# Mutating a nanobody against a plant translation initiation factor 3 domain

The target is a translation initiation factor 3 C-terminal domain-containing protein from Pentapetalae.

Target sequence: MDLKELKMGYNIDVHDYSVRLKAAQKFLKDGDKVKVIVNLKGRENEFRAKAVELLKQFQIDVGELATLEGKNFKDRNMFIVLVPNKILLQKAQDQPKEND

Starting nanobody, numbered sequentially along the chain: QVQLQESGGGLVQAGGSLRLSCAVSGITVSDALMYWYRQAPGKQRELVAIIDTDGSTIYADSAKGRFTISRDNTKNTVYLQMDNLKPEDTAVYYCNAWYSTLDYWGQGTQVTVSS

This is the structural model for those sequences.
Amino acid sequence: MDLKELKMGYNIDVHDYSVRLKAAQKFLKDGDKVKVIVNLKGRENEFRAKAVELLKQFQIDVGELATLEGKNFKDRNMFIVLVPNKILLQKAQDQPKEND
Amino acid sequence: QVQLQESGGGLVQAGGSLRLSCAVSGITVSDALMYWYRQAPGKQRELVAIIDTDGSTIYADSAKGRFTISRDNTKNTVYLQMDNLKPEDTAVYYCNAWYSTLDYWGQGTQVTVSS
Repeated sequence: MDLKELKMGYNIDVHDYSVRLKAAQKFLKDGDKVKVIVNLKGRENEFRAKAVELLKQFQIDVGELATLEGKNFKDRNMFIVLVPNKILLQKAQDQPKEND
Repeated sequence: QVQLQESGGGLVQAGGSLRLSCAVSGITVSDALMYWYRQAPGKQRELVAIIDTDGSTIYADSAKGRFTISRDNTKNTVYLQMDNLKPEDTAVYYCNAWYSTLDYWGQGTQVTVSS
């Protein structure tokens, strides 16, 4: 089990967000922890609320693949740490037989 | 069972003030990240304010200097004090709790600011 880091800007566009979400899903399915980071620069207070909302949405979008291990919203290095959900990870690794 | 119930909305003239309340049951407000969101007609829901478990607060730019989030742990209630209200603040205001991995919402309270 490794810790993978994914970095985003507070103003990340939809495509780049999707790329990172897919990467997080793959890392979680591989049994790795994922630290999702938004680093704030310059106008810190202007963007903190956006960063928290982005991290919350990311955890929601990862859904049942992970549980939340930790968070930090108190400084410029804002993050959440996601850990694989062992029950759903086992289901995701097991491919059903094709039946169509 | 977790429940969030907003109150305190209404009609107010520009420049006026309102205090919203969110009464919470089923979880302790100091154990969750508590949020106020708002949604104006035809717009996406937007974050207004956050109070973290340790009492630290974060505000959206639209709220800074005019709105204050707070909580009363003895009443298990979160507040949003809104001062110097503008017509652009007209929206349904929602209380939200992010507790562990679960996301809980209130029903919303309408705030209408007339010019």

All structures and outcomes here come from computational predictions of the binding interface, not from measurements.

## L33W and I58L

Is this variant predicted to improve on the starting design? No, it is a step backward. The binder's L33 (CDR1) rests against target K71 and F73, and its I58 (CDR2) against helical target residues R48 and A49. Tryptophan may be too bulky, but the variant cannot be placed reliably, so neither mutation can be singled out.

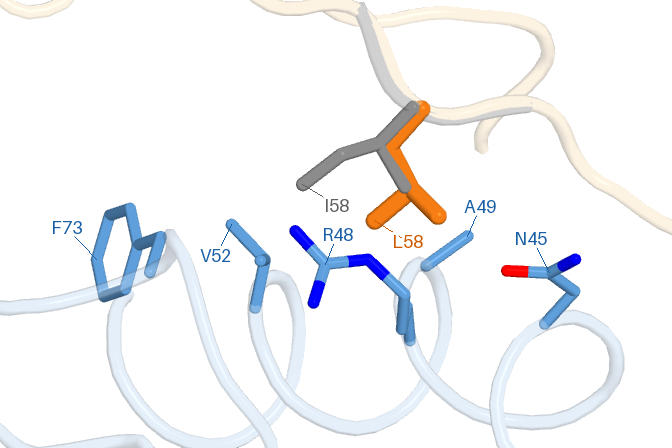
I58L laid onto the earlier pose near target R48 and A49, with the old side chain gray, the new one orange and target residues blue. Each close-up shows one of several predicted models, with close polar atoms joined by dashes; some don't hold up in repeat predictions, and the text doesn't count them.

## D52R and I58V

Is this variant predicted to bind worse? Yes, far worse, and its position is uncertain. The binder's D52 (CDR2) forms a salt bridge with target K71, so arginine would plausibly turn attraction into repulsion. Valine also shortens the side chain facing target R48 and A49.

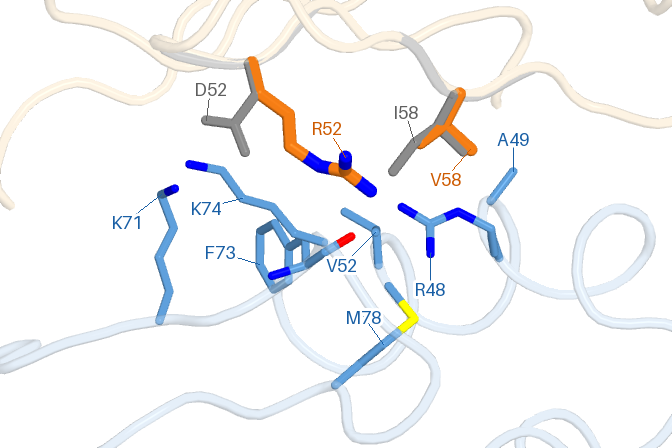
D52R and I58V laid onto the earlier pose near target R48, A49 and K71.

## I58F and N96H

Would these mutations hurt the binder's predicted grip? Yes, severely. The binder's N96 (CDR3) hydrogen-bonds to K56 on the target's helix. Both replacements introduce rings that could crowd existing contacts, though there is no dependable pose to check.

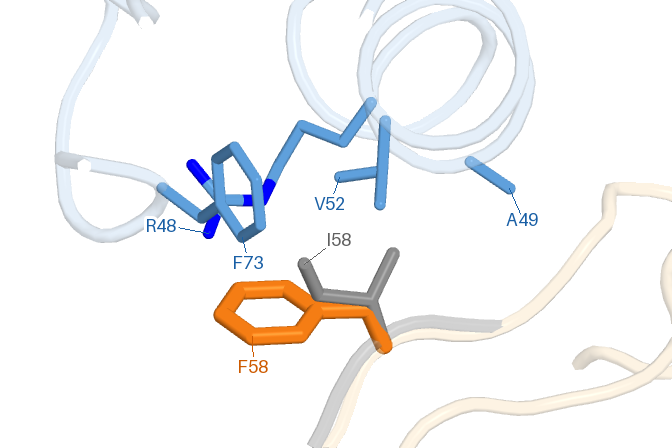
I58F laid onto the earlier pose near target R48, A49 and V52.

## Y59H and N96L

Does this pair improve predicted binding? No, it sets it back, and the model cannot settle on a pose. The binder's Y59 (CDR2) only grazes target N45 and A49. N96L is the likelier culprit, since leucine's side chain cannot hydrogen-bond to target K56.

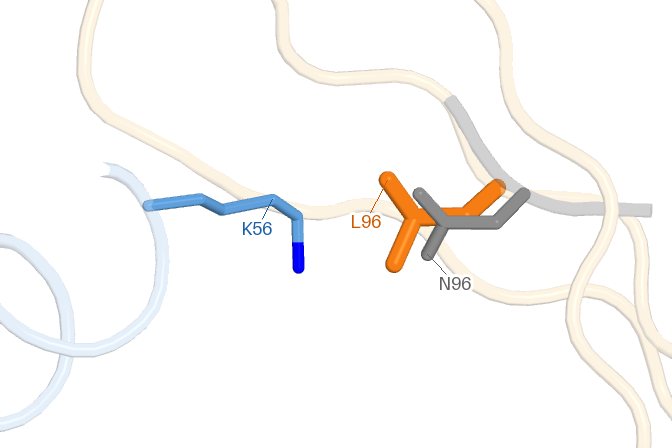
N96L beside target K56.

## W98L and S100N

Is this CDR3 variant expected to bind worse? No, it is far better and becomes the best design so far. The binder's L98 gives up tryptophan's hydrogen bond to target Q59, but still touches K56 and Q59 and adds I60. Where binder S100 had no stable contact, N100 hydrogen-bonds through its backbone to target Q59, leans on T67 and hydrogen-bonds to the backbone of L68, in a strand.

Elsewhere, binder T101 engages target Q59 and G63, and binder T53 hydrogen-bonds to target K71, while binder D103 loses its salt bridge to target K56. A smaller residue at 98 may let the loop settle closer, but the two mutations share the credit.

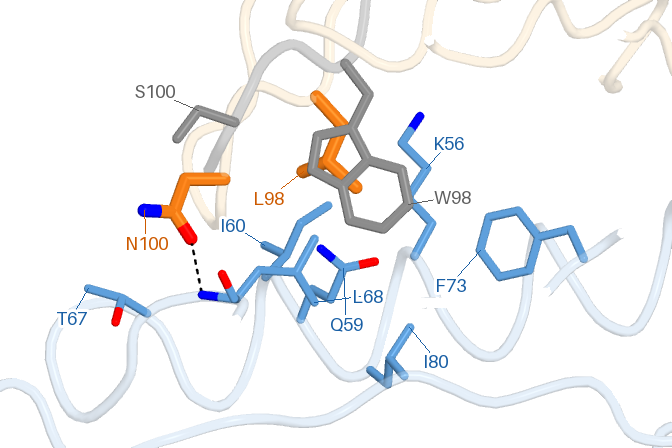
W98L and S100N among target K56, Q59, I60, T67 and L68.

## L98M and D103E

Would these CDR3 mutations weaken the modelled grip? No, they improve it, and both are carried forward. The binder's M98 keeps leucine's contacts with target K56, Q59 and I60. Binder D103 touched only target I60, whereas E103 also lies against K56 and restores the salt bridge, probably thanks to its longer reach. Binder L47 gains contact with target E53, and binder N100 with target L68.

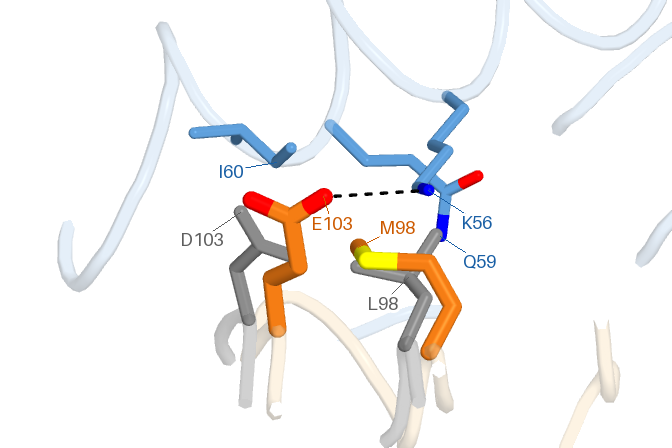
L98M and D103E beside target K56, Q59 and I60.

## I58T and N96D

Is this variant a predicted improvement on the best design so far? No, it is a large step backward. The binder's D96 turns a hydrogen bond with target K56 into a salt bridge, but the smaller, more polar T58 keeps target R48 and loses A49. The newly gained contacts with target E53 and L68 also go. An added salt bridge does not guarantee a better interface.

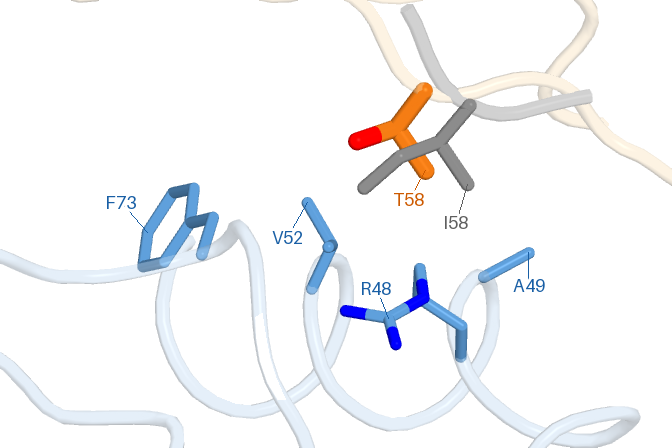
I58T near target R48 and A49.

## D52N and I58E

Is predicted binding worse with this pair? Yes, much worse, with no trustworthy pose. Asparagine keeps the size of binder D52 but removes the charge that pairs with target K71. Glutamate could in principle pair with target R48, yet it puts a charge beside nonpolar A49. Either change could be costly.

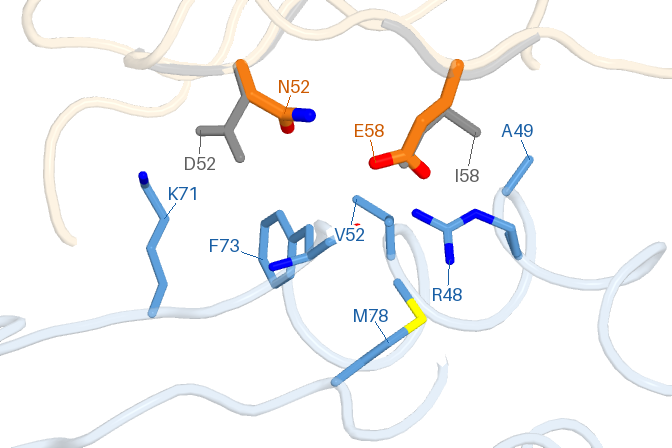
D52N and I58E laid onto the earlier pose near target R48, A49 and K71.

## N100D and T101P

Would these CDR3 changes loosen the predicted hold? Yes, they weaken it. The binder's D100 still hydrogen-bonds to target Q59 and L68, but no longer reaches Q59 through its backbone and loses T67. Binder T101 touched target Q59 and hydrogen-bonded to the backbone of G63, whereas P101 merely brushes G63. Proline cannot donate a hydrogen bond, and its rigidity may also disturb the loop.

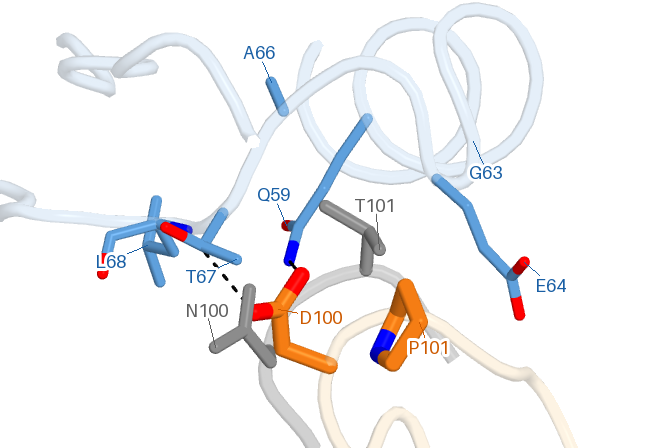
N100D and T101P near target Q59, G63, T67 and L68.

## I50N and I58L

Does this CDR2 variant come out ahead in the prediction? No, it is roughly equal and is not kept. The binder's N50 loses isoleucine's contact with target V52, while L58 preserves those with R48 and A49. Leucine seems an acceptable substitute, which casts suspicion on L33W in the first variant, although the surrounding design differs.

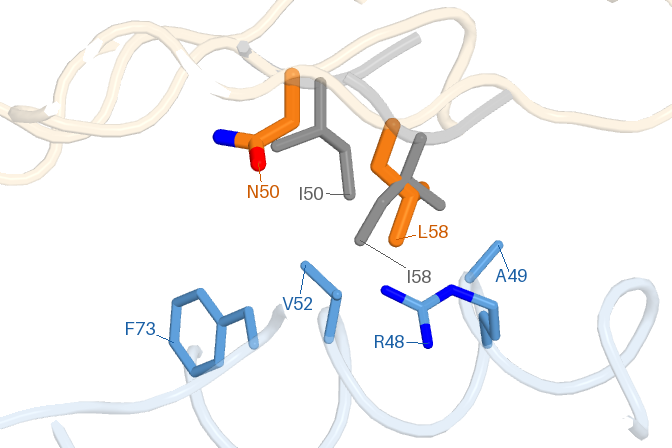
I50N and I58L near target R48, A49 and V52.

## N96E and E103W

Is this variant modelled to bind worse? Yes, far worse, and it cannot be positioned with confidence. Both binder residues normally hold target K56. Tryptophan removes the salt bridge from 103, and the longer, charged side chain at 96 apparently does not compensate.

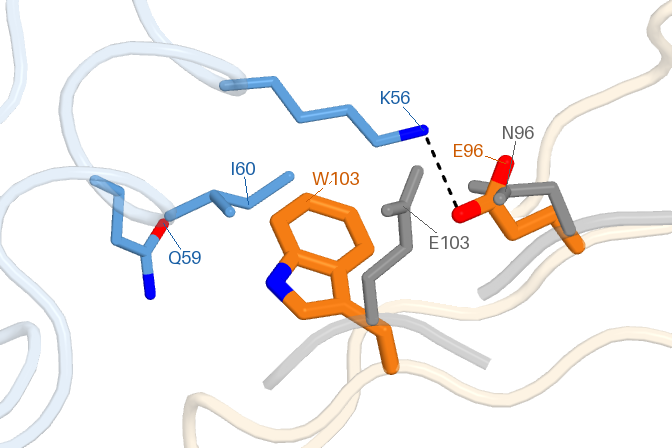
N96E and E103W near target K56, Q59 and I60.

## T101Q and E103Y

Would this pair hurt predicted binding? Yes, badly, and the binder shifts on the target. Its Q101 hydrogen-bonds to target Q57 instead of G63, and its Y103 hydrogen-bonds to target E53, abandoning K56 and I60. Binder T53 also lets go of target K71. The new bonds seem poor compensation for the old arrangement.

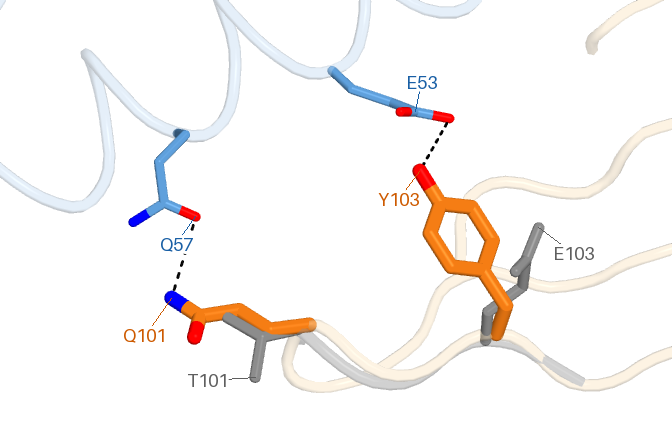
T101Q and E103Y near target E53 and Q57, with the old binder laid onto the new pose.

## D52W and I58D

Is this variant expected to beat the best design so far? No, it falls far behind, without a reliable pose. A bulky, uncharged ring replaces the binder's salt bridge to target K71, and a short acid replaces the hydrophobic contact with target R48 and A49. Both plausibly contribute.

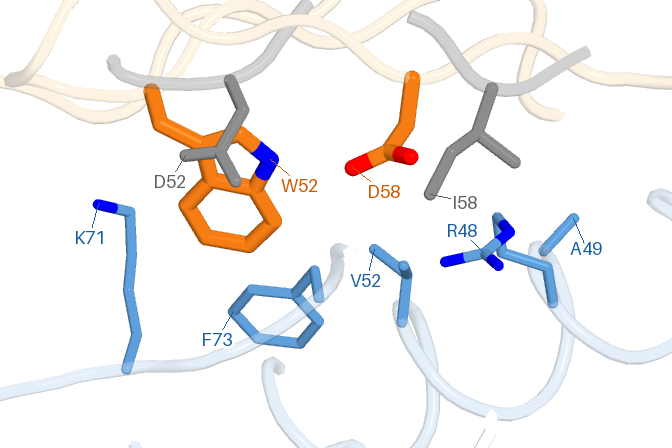
D52W and I58D near target R48, A49 and K71.

## Y35Q and Y59G

Is the predicted binding worse here? Yes, by a wide margin. The binder's Y35 (CDR1) covers target V52 and K56, but glutamine reaches only K56. Glycine removes binder Y59's faint touch on target A49 and may loosen CDR2. Contacts with target K71 and T67 also fade, suggesting that the disturbance spreads.

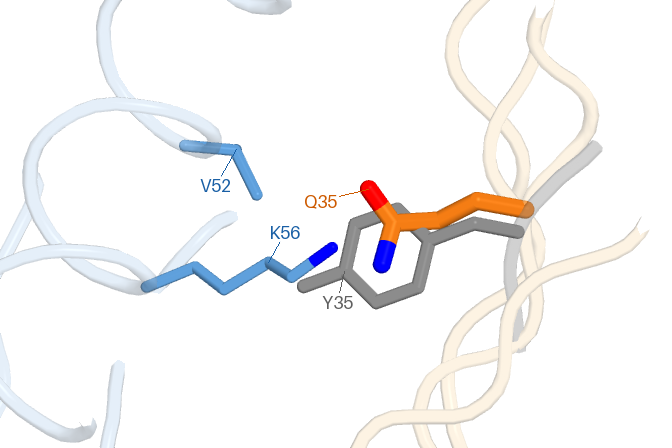
Y35Q beside target V52 and K56.

## L33V and S56L

Would these mutations cost the binder any predicted grip? No, they strengthen it, and this becomes the best design so far. The binder's V33 retains leucine's contacts with target K71 and F73. In CDR2, binder S56 scarcely reached target K74, whereas L56 sits against both F73 and K74 in a target loop. Binder D54 switches its salt bridge from target K74 to K71, against which binder D52 now also nestles. The added hydrophobic contact is a likely benefit, though neither mutation is tested alone.

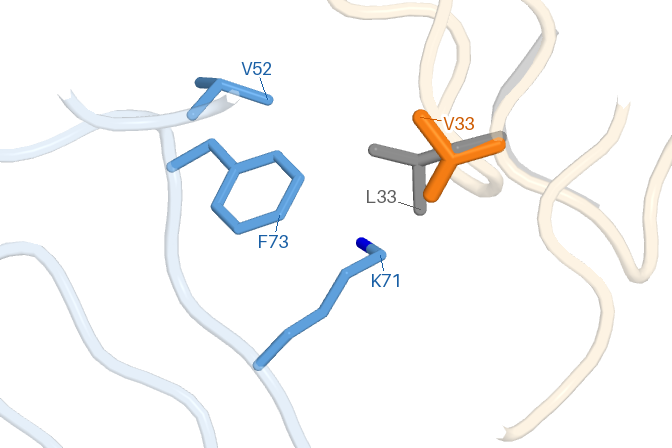
L33V near target V52, K71 and F73.

## Y35W and M98W

Do these tryptophans improve predicted binding? No, they are a step backward. The binder's W35 adds contact with target E53, and its W98 gains F73 and a hydrogen bond to Q59 while losing I60. Meanwhile, binder V33 loses target F73, and binder N100 loses target T67 and its backbone bond to Q59. The larger rings may gain contacts at their neighbors' expense.

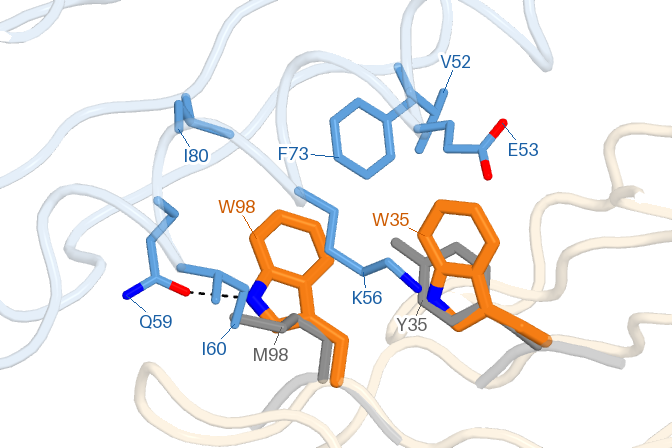
Y35W and M98W among target V52, E53, K56, Q59, I60 and F73.

## L56T and M98W

Is this variant predicted to bind worse? Yes, far worse. Unlike leucine, binder T56 only skims target F73 and K74, and binder D54 swings back from target K71 to K74. Binder W98 reaches target L68 and F73 but again misses I60. Once more, binder V33 loses target F73 and binder N100 loses its backbone bond to target Q59, which points to tryptophan as the cause of those losses.

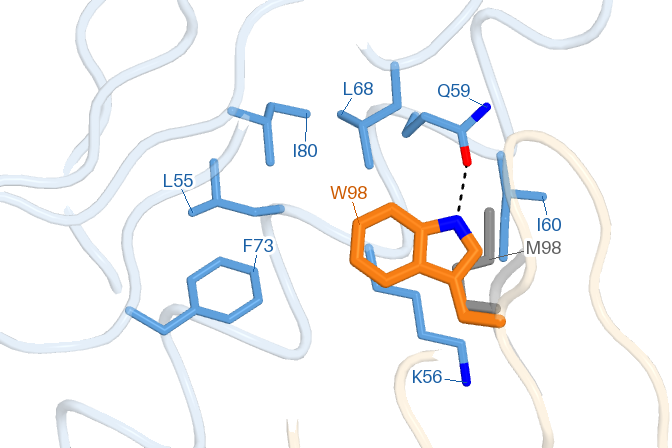
M98W among target K56, Q59, I60, L68 and F73.

## D52V and N96K

Would this pair harm the modelled grip? Yes, greatly, leaving the pose unresolved. Valine at binder position 52 cannot form the salt bridge with target K71, and lysine at 96 would put a positive charge next to target K56. Both probably work against these lysines.

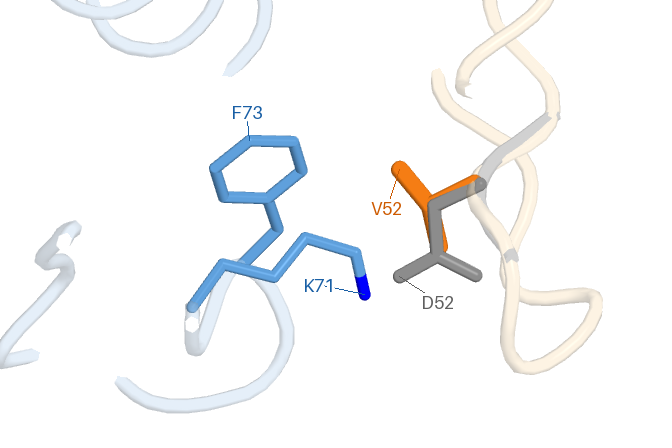
D52V laid onto the earlier pose near target K71 and F73.

## The resulting design

The best design overall carries L33V, S56L, W98M, S100N and D103E. It has a confidently modelled interface and is predicted to bind far better than the starting nanobody.

Final sequence: QVQLQESGGGLVQAGGSLRLSCAVSGITVSDAVMYWYRQAPGKQRELVAIIDTDGLTIYADSAKGRFTISRDNTKNTVYLQMDNLKPEDTAVYYCNAMYNTLEYWGQGTQVTVSS

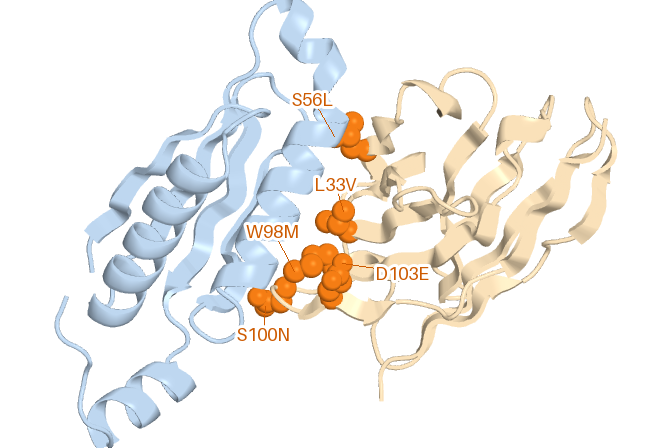
The final complex, with the target pale blue, the binder pale orange and side chains that differ from the start as orange spheres.

## What this target wants from a binder

The predictions favor acidic and polar partners for two target lysines. Target K71 is held by binder D52, T53 and D54. Target K56 is held by binder N96, E103 and the framework's Y37, which also hydrogen-bonds to target E53.

Around these, they favor moderately sized hydrophobic side chains on the binder: valine at 33 and leucine at 56 against target F73, isoleucine or leucine at 58 against target R48 and A49, and methionine or leucine at 98 against target K56, Q59 and I60. Binder Y35 covers target V52, while position 50 appears more forgiving. In CDR3, N100 and T101 supply hydrogen bonds to the target's backbone at L68 and G63.

Because the mutations come in pairs, individual preferences remain inferences. With that caveat, the predictions argue against replacing binder D52 or N96, putting aromatics at 103 or proline at 101, making 58 polar, or crowding 33, 35 and 98 with tryptophan.